User: The target is an archaeal MOSC domain-containing protein.

Target sequence: MSGGDDGTESHSLRGASDRRSLLEFRDVVEGMEPLATAALDDPLNPDELRISLADGIGPASRGRFDVRWSTTNDYNIHYTDDRGRNLRWDVHPHEYPAPDDESHFHPPPDASSDDGAVEASCIDVRQVQLVARATVTLWRTLYDAESLEEPNGVVDPP

Starting minibinder: MPLSPETRRRLEGQLAYFEAMVVQYSREIEELRRRGRSERAQRLLEAAREHFRRQIERARALLAQ

Predicted complex (target, then binder):
């Protein structure tokens, strides 16, 4: 069951996994979105929060967010659905001091890390409750539009 | 036991919000049914709507005392 040692998944977040922040993220998501159910992968020593969506965007019939959050407020929010579409918003350390370059969006369908595909994330806040609200709002907008065409849209404050 | 004016105003604002959520969820449920979309999503929205209906009943009972 534990096989994460060999993955090339991001483990570049600074600091340890922050259980308190994952629980705060969960509470915001479940309070805002009736189609979402969220649970830690391990209630005692979590690596991530898994958010299951009871319906999907456009042709998909369901979706999921996998959320990681560190004690330094780095995070990884990965979306996937049953049509194999993937995208990700993340904040993680840079090789050089460029604080504005820490926040990225990796577009669908494969959450691309190609230089030309990666964008600055539209989520420009760092507090966990605000990031969770942005995530739910972005999902709900895409869900209502039945389209993943502009997932990193302008989140002009309402 | 009477509610303060401030508590009453807050409770009345909460009641208006709960009523709006019931209207919103009713519209979403109808749309999902019309499109033949996910029964699980319909049931979750129905449960969320029922939750707000119970909150409305509770708020109205408090305002009536």
């Amino acid at each position: 069951m534990s096989g994460g040692d060999d993955g090339t998944e991001s483990h570049s977040l600074r600091g340890a996994s922050d259980r308190r922040s994952l629980l705060e993220f969960r509470d915001v998501v479940e309070g805002m979105e009736p189609l979402a159910t969220a649970a830690l992968d391990d209630p005692l020593n979590p690596d991530e929060l898994r958010i299951s969506l009871a319906d999907g965007i456009g042709p998909a019939s369901r979706g999921r967010f996998d959320v990681r959050w560190s004690t330094t407020n780095d995070y990884n929010i990965h979306y996937t659905d049953d049509r194999g579409r993937n995208l990700r918003w993340d904040v993680h350390p840079h090789e050089y001091p460029a604080p504005d370059d820490e926040s990225h969006f990796h577009p669908p369908p494969d959450a691309s890390s190609d230089d030309g595909a990666v964008e600055a994330s539209c989520i420009d806040v760092r507090q966990v409750q605000l990031v969770a609200r942005a995530t739910v709002t972005l999902w709900r907008t895409l869900y209502d539009a039945e389209s993943l065409e502009e997932p990193n849209g302008v989140v002009d404050p309402p | 036991m009477p509610l303060s004016p401030e508590t009453r105003r807050r409770l009345e604002g909460q009641l208006a919000y709960f009523e709006a959520m019931v209207v919103q969820y009713s519209r979403e449920i109808e749309e999902l049914r019309r499109r033949g979309r996910s029964e699980r999503a319909q049931r979750l929205l129905e449960a969320a709507r029922e939750h707000f209906r119970r909150q409305i009943e509770r708020a109205r009972a408090l305002l009536a005392q």

Reply: All structures and binding outcomes here are computer predictions, not measurements.

User: True or false: the variant with binder substitutions E31R and E57A binds the target less tightly than the starting design does.

Reply: False; it is predicted to bind more tightly and becomes the template, the best design so far, on which new substitutions are made. Neither glutamate has a stable target contact, nor does A57. R31 lies near the target's R140, a like-charge pairing that hardly explains the gain. However, the binder shifts, bringing its M21 against target G31 and letting its Q24 hydrogen-bond to the backbone of target G31 and M32. That may be the benefit, though neither substitution can be credited alone.

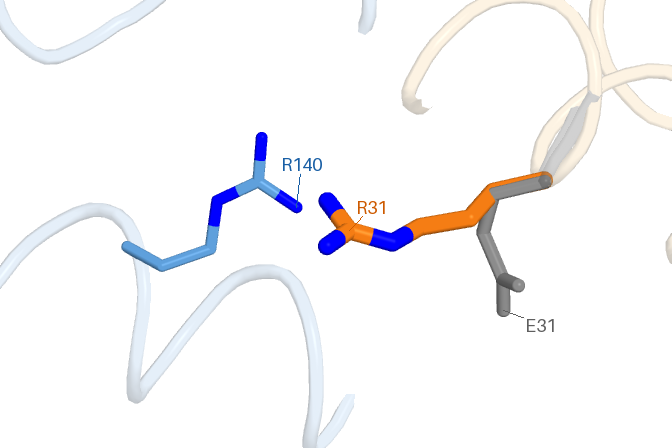
E31R near target R140, with the old side chain gray, the new one orange and the target blue. Throughout, dashed lines are the polar contacts of just the one model drawn; a bond that most other predictions lack is treated as absent in the text.

User: Is the R37E, L45V variant a weaker or stronger partner for the target?

Reply: Far weaker, the prediction suggests, so the template stays. The binder's loop residue R37 forms a salt bridge with target D55 and hydrogen-bonds to nearby backbone, while L45 in helix 2 rests against target P34 and L35. The variant cannot be placed reliably. Glutamate may repel D55, and valine may be too short for the hydrophobic patch.

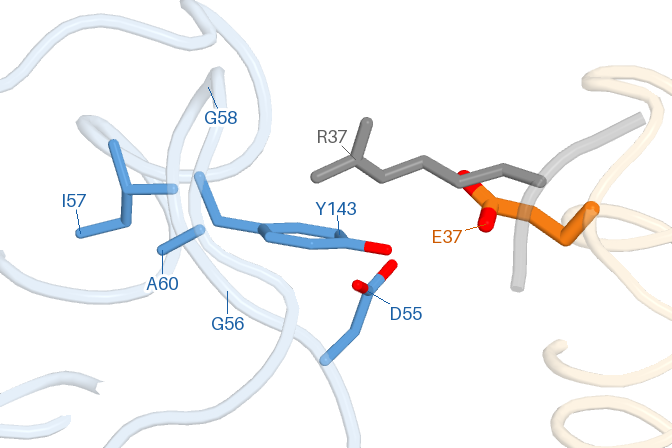
R37E with target D55, G56, G58 and A60, overlaid on the template's pose.

User: Does E28S impair binding to the target?

Reply: No, it improves predicted binding and is carried forward. In helix 1, E28 touches target P34 and L35 and pairs with target R140. The smaller serine hydrogen-bonds to target R140 and D144 in a shifted pose. Binder Q24 moves from target G31 and M32 to R140 and D144, binder M21 loses its contact, and binder R31 gains a salt bridge to D144. Removing a negative charge plausibly lets the helix settle beside that aspartate.

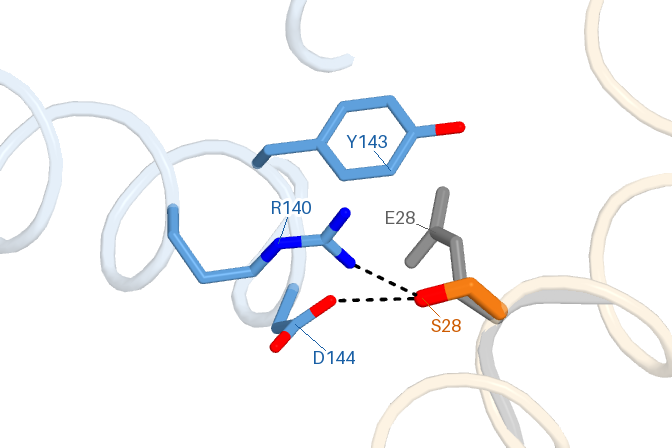
E28S with target R140, Y143 and D144.

User: True or false: the S28R, R40N variant binds less tightly than the template.

Reply: True, its modelled binding is weaker, and it is dropped. R28 reaches target Y143 and pairs with D144, but puts a positive charge beside target R140, where serine made a hydrogen bond. Binder Q24 loses its contact with R140, and binder L45 with target P34. Position 40 in helix 2 only grazes the target either way, so R28 is the likelier cause.

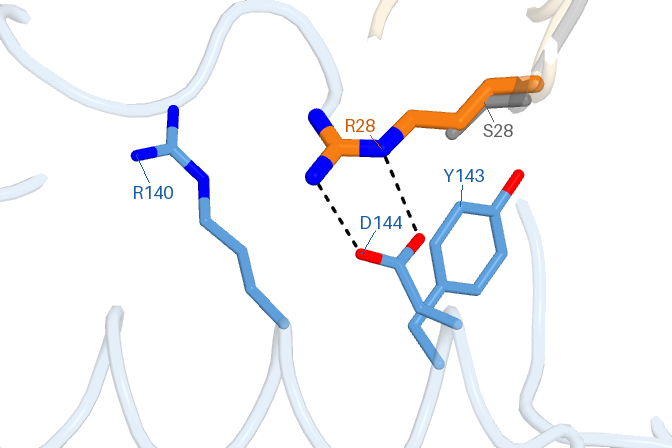
S28R with target R140, Y143 and D144.

User: Do R31A and L45F make a weaker or stronger partner?

Reply: Much weaker, by prediction, and neither is kept. Binder R31 now forms salt bridges with target D144 and E146 and hydrogen-bonds to the backbone of Y143, which alanine's side chain cannot do. Phenylalanine may also be too bulky where L45 meets target P34 and L35. The variant has no dependable pose, so both explanations are tentative.

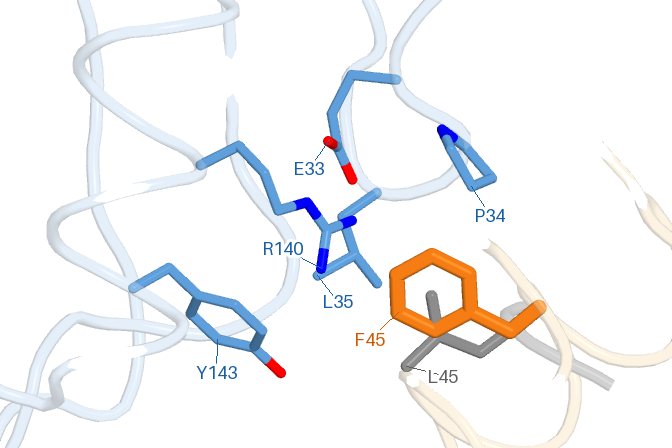
L45F with target E33, P34, L35, R140 and Y143.

User: Does A41V impair binding?

Reply: Yes, computed binding is impaired, so alanine stays. In helix 2, A41 sits against target A54, and valine extends that contact to target L35 and D55. Meanwhile, binder S38 loses its hydrogen bond to the A54 backbone, and binder L45 parts from target P34. In this template, the extra bulk seems to cost the neighbors more than it adds.

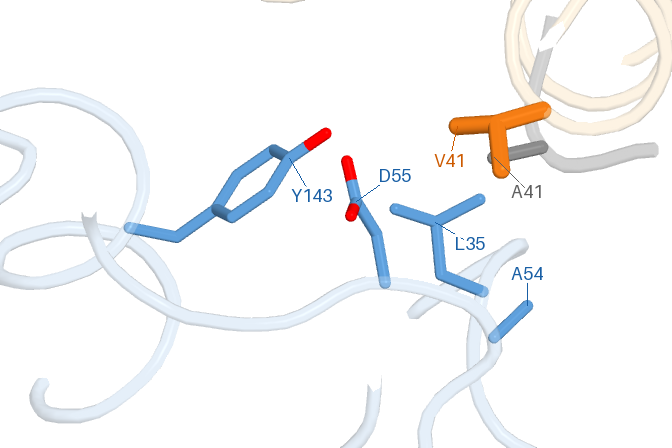
A41V with target L35, A54, D55 and Y143.

User: True or false: the L44H, A48N variant binds less tightly than the template.

Reply: True, it is expected to bind far less tightly and is set aside. In helix 2, L44 covers target L35 and A48 meets target P34. No trustworthy arrangement emerges for the variant, but more polar side chains probably suit this patch poorly, since burying them strips away water without offering good hydrogen bonds in return.

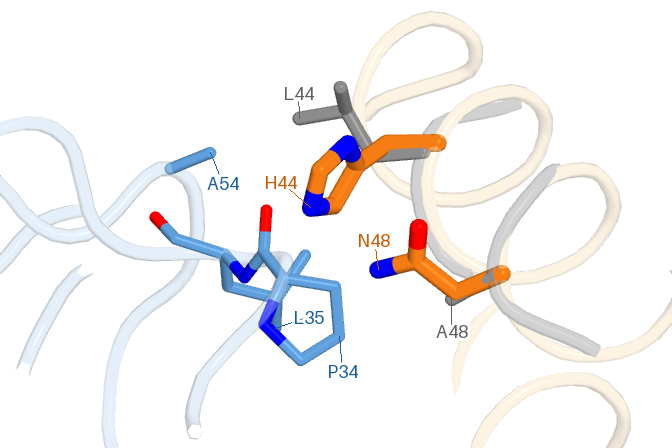
L44H and A48N with target P34, L35 and A54, overlaid on the template's pose.

User: Is the M21L, Y25D variant a weaker or stronger partner?

Reply: Stronger, it appears from the prediction, and both helix 1 substitutions join the template. M21 has no lasting contact, whereas L21 nestles against target M32. Position 25 trades tyrosine's contact with target P34 for a salt bridge to target R140. Binder Y17 also gains contacts with target R133 and P158, and binder Q24 exchanges its hydrogen bond to target D144 for a backbone one to R140. Binder S38 lets go of target A54. Both hydrophobic contact and charge pairing may contribute.

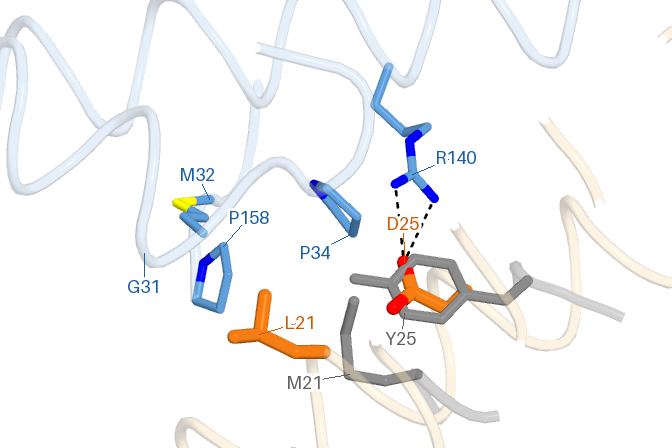
M21L and Y25D with target M32, P34, R140 and P158.

User: Does S38T impair binding?

Reply: Yes, predicted binding is severely impaired, and serine is retained. In this template, S38 in the binder's loop hydrogen-bonds to target D55. Threonine only brushes D55, and binder A41 loses contact with target L35. The added methyl may disturb the loop's fit, though these small changes do not fully explain so large a drop.

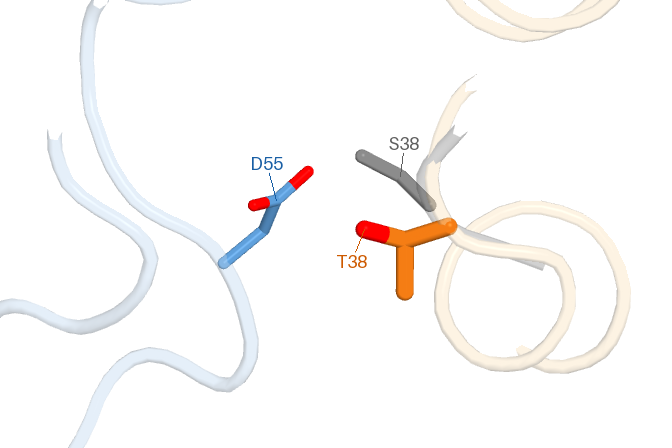
S38T with target D55.

User: True or false: the Y17Q, A41Q variant binds less tightly than the template.

Reply: False; modelled binding is roughly equal, and the template is unchanged. In helix 1, Q17 gives up most of tyrosine's contact with target R133 and P158. Q41 keeps alanine's contacts with target L35 and D55 and adds a hydrogen bond to the target's A54 backbone, while binder S38 loses its bond to D55. Gains and losses may cancel.

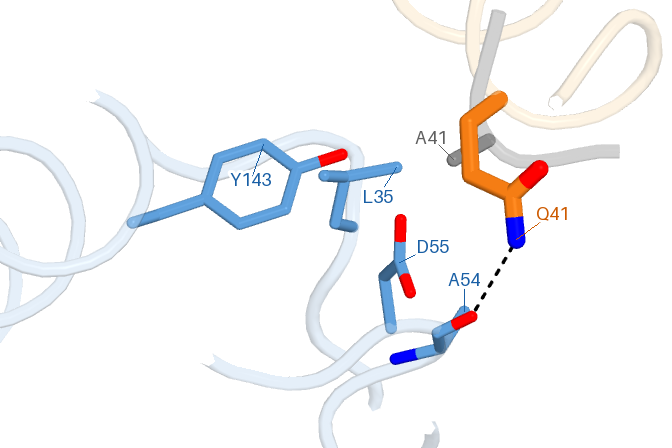
A41Q with target L35, A54, D55 and Y143.

User: Is the S28G, R31A variant a weaker or stronger partner?

Reply: Far weaker in the prediction, so it is discarded. Glycine loses serine's hydrogen bonds to target R140 and D144, and alanine loses arginine's hold on target Y143, D144 and E146. Stripping these polar contacts from helix 1 probably explains the drop, and glycine may also destabilize the helix.

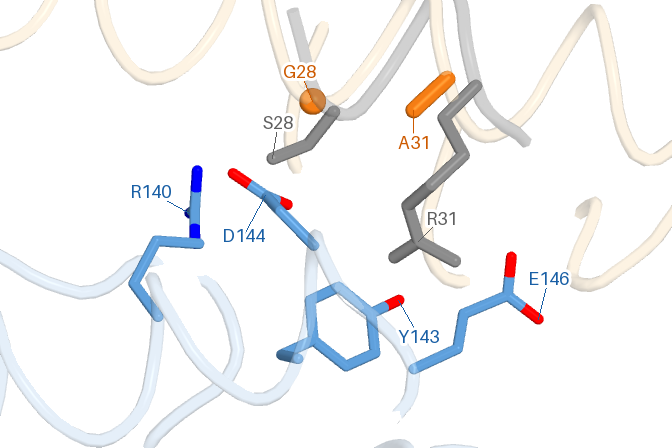
S28G and R31A with target R140, Y143, D144 and E146.

User: Do S28E and R35K impair binding?

Reply: Yes, computed binding falls sharply, and neither is adopted. Binder S28 bonds to target R140 and D144, while R35, at the end of helix 1, pairs with target E146. The variant's placement is too uncertain to show new contacts. Glutamate may repel D144, consistent with the earlier gain from E28S, but lysine could contribute too.

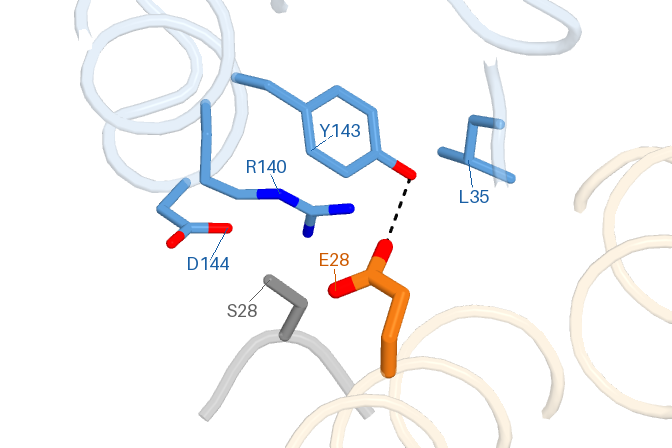
S28E with target L35, R140, Y143 and D144.

User: True or false: the L21N, R35K variant binds less tightly than the template.

Reply: True, it is predicted to bind much less tightly, so the template stands. K35 preserves the salt bridge to target E146. N21, however, loses leucine's contact with target M32, binder Y17 comes away from target R133 and P158, and binder Q24 loses its backbone bond to target R140. This points toward the loss of a hydrophobic anchor at 21, without clearing lysine.

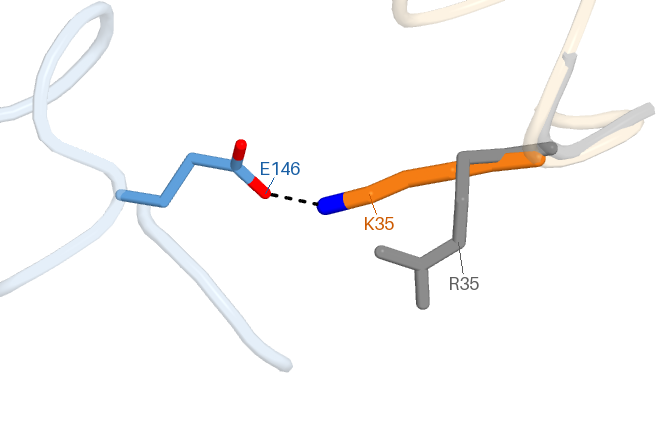
R35K with target E146.

User: Is the A41V, L44I variant a weaker or stronger partner?

Reply: Stronger, as modelled, and it becomes the template. V41 touches target L35 and D55, as alanine does here, while I44 keeps leucine's contact with L35 and also reaches target P34. Binder S38 loses its hydrogen bond to D55. Fuller coverage of the hydrophobic patch may outweigh that loss. A41V alone fares worse in an earlier template, so either I44 or the intervening substitutions could account for the difference.

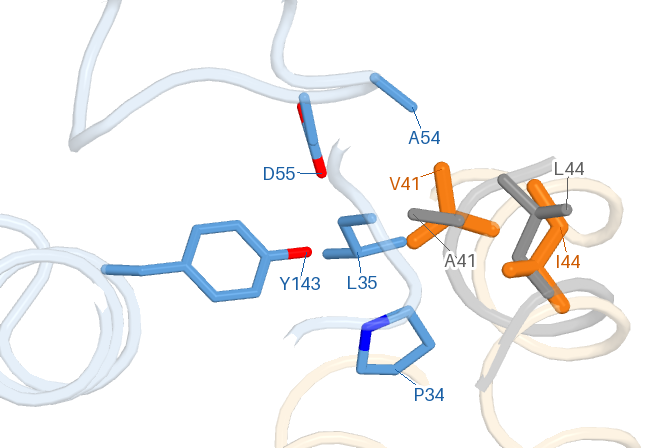
A41V and L44I with target P34, L35, A54 and D55.

User: Do Q24M and S28N impair binding?

Reply: Yes, expected binding is greatly impaired, and both are rejected. In helix 1, Q24 lies against target R140, whereas M24 lies against target D144. N28 bonds to D144 but lacks serine's bond to R140. Binder Y17, A20 and L21 lose contact with target R133, P158 and M32, respectively, although binder F52 gains target P34. Loosening the hold on R140 may unseat this stretch of helix.

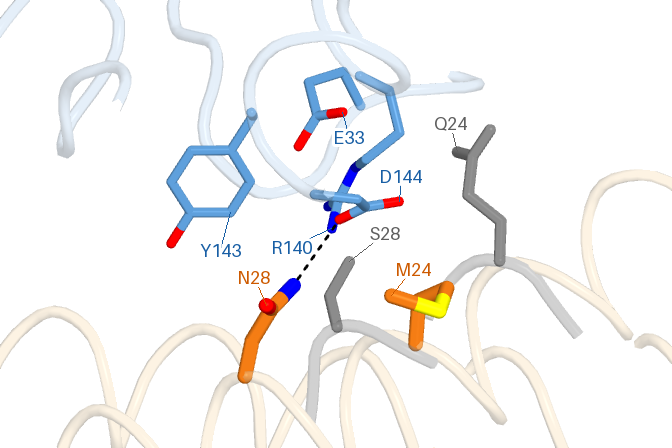
Q24M and S28N with target E33, R140, Y143 and D144.

User: True or false: the R27K variant binds less tightly than the template.

Reply: False; predicted binding is about the same, and arginine stays. Both side chains at this helix 1 position only skim target D144, so a swap that preserves charge probably changes little.

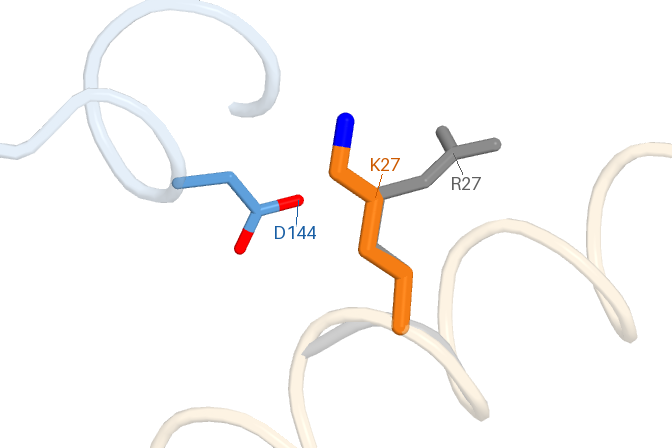
R27K with target D144.

User: Which design is best overall?

Reply: The one carrying M21L, Y25D, E28S, E31R, A41V, L44I and E57A. It is predicted to bind far better than the starting design, with a confidently modelled interface.

Final sequence: MPLSPETRRRLEGQLAYFEALVVQDSRSIERLRRRGRSERVQRILEAAREHFRRQIARARALLAQ

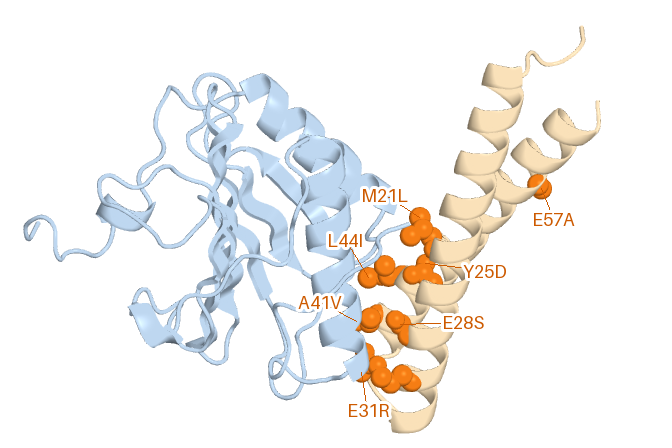
The final complex, with the target pale blue, the binder pale orange and side chains that differ from the start as orange spheres.

User: What does this target want from a binder?

Reply: The predictions favor a helix 1 that matches the target's charges: aspartate at 25 and glutamine at 24 for target R140, a small serine at 28 linking R140 and D144, and arginines at 31 and 35 for the acidic patch of target D144 and E146. Binder Y17, A20 and L21 add largely nonpolar contact around target M32 and P158, though a variant replacing Y17 holds level.

On helix 2, they favor aliphatic side chains, V41, I44, L45 and A48, over target P34 and L35. In the loop, they favor keeping R37 and S38, although neither has a steady contact in the final complex.

They argue against threonine at 38 and, less certainly because these substitutions come in pairs, against glycine or larger residues at 28, alanine at 31, an acid at 37, polar residues at 21, 44 and 48, and resizing L45.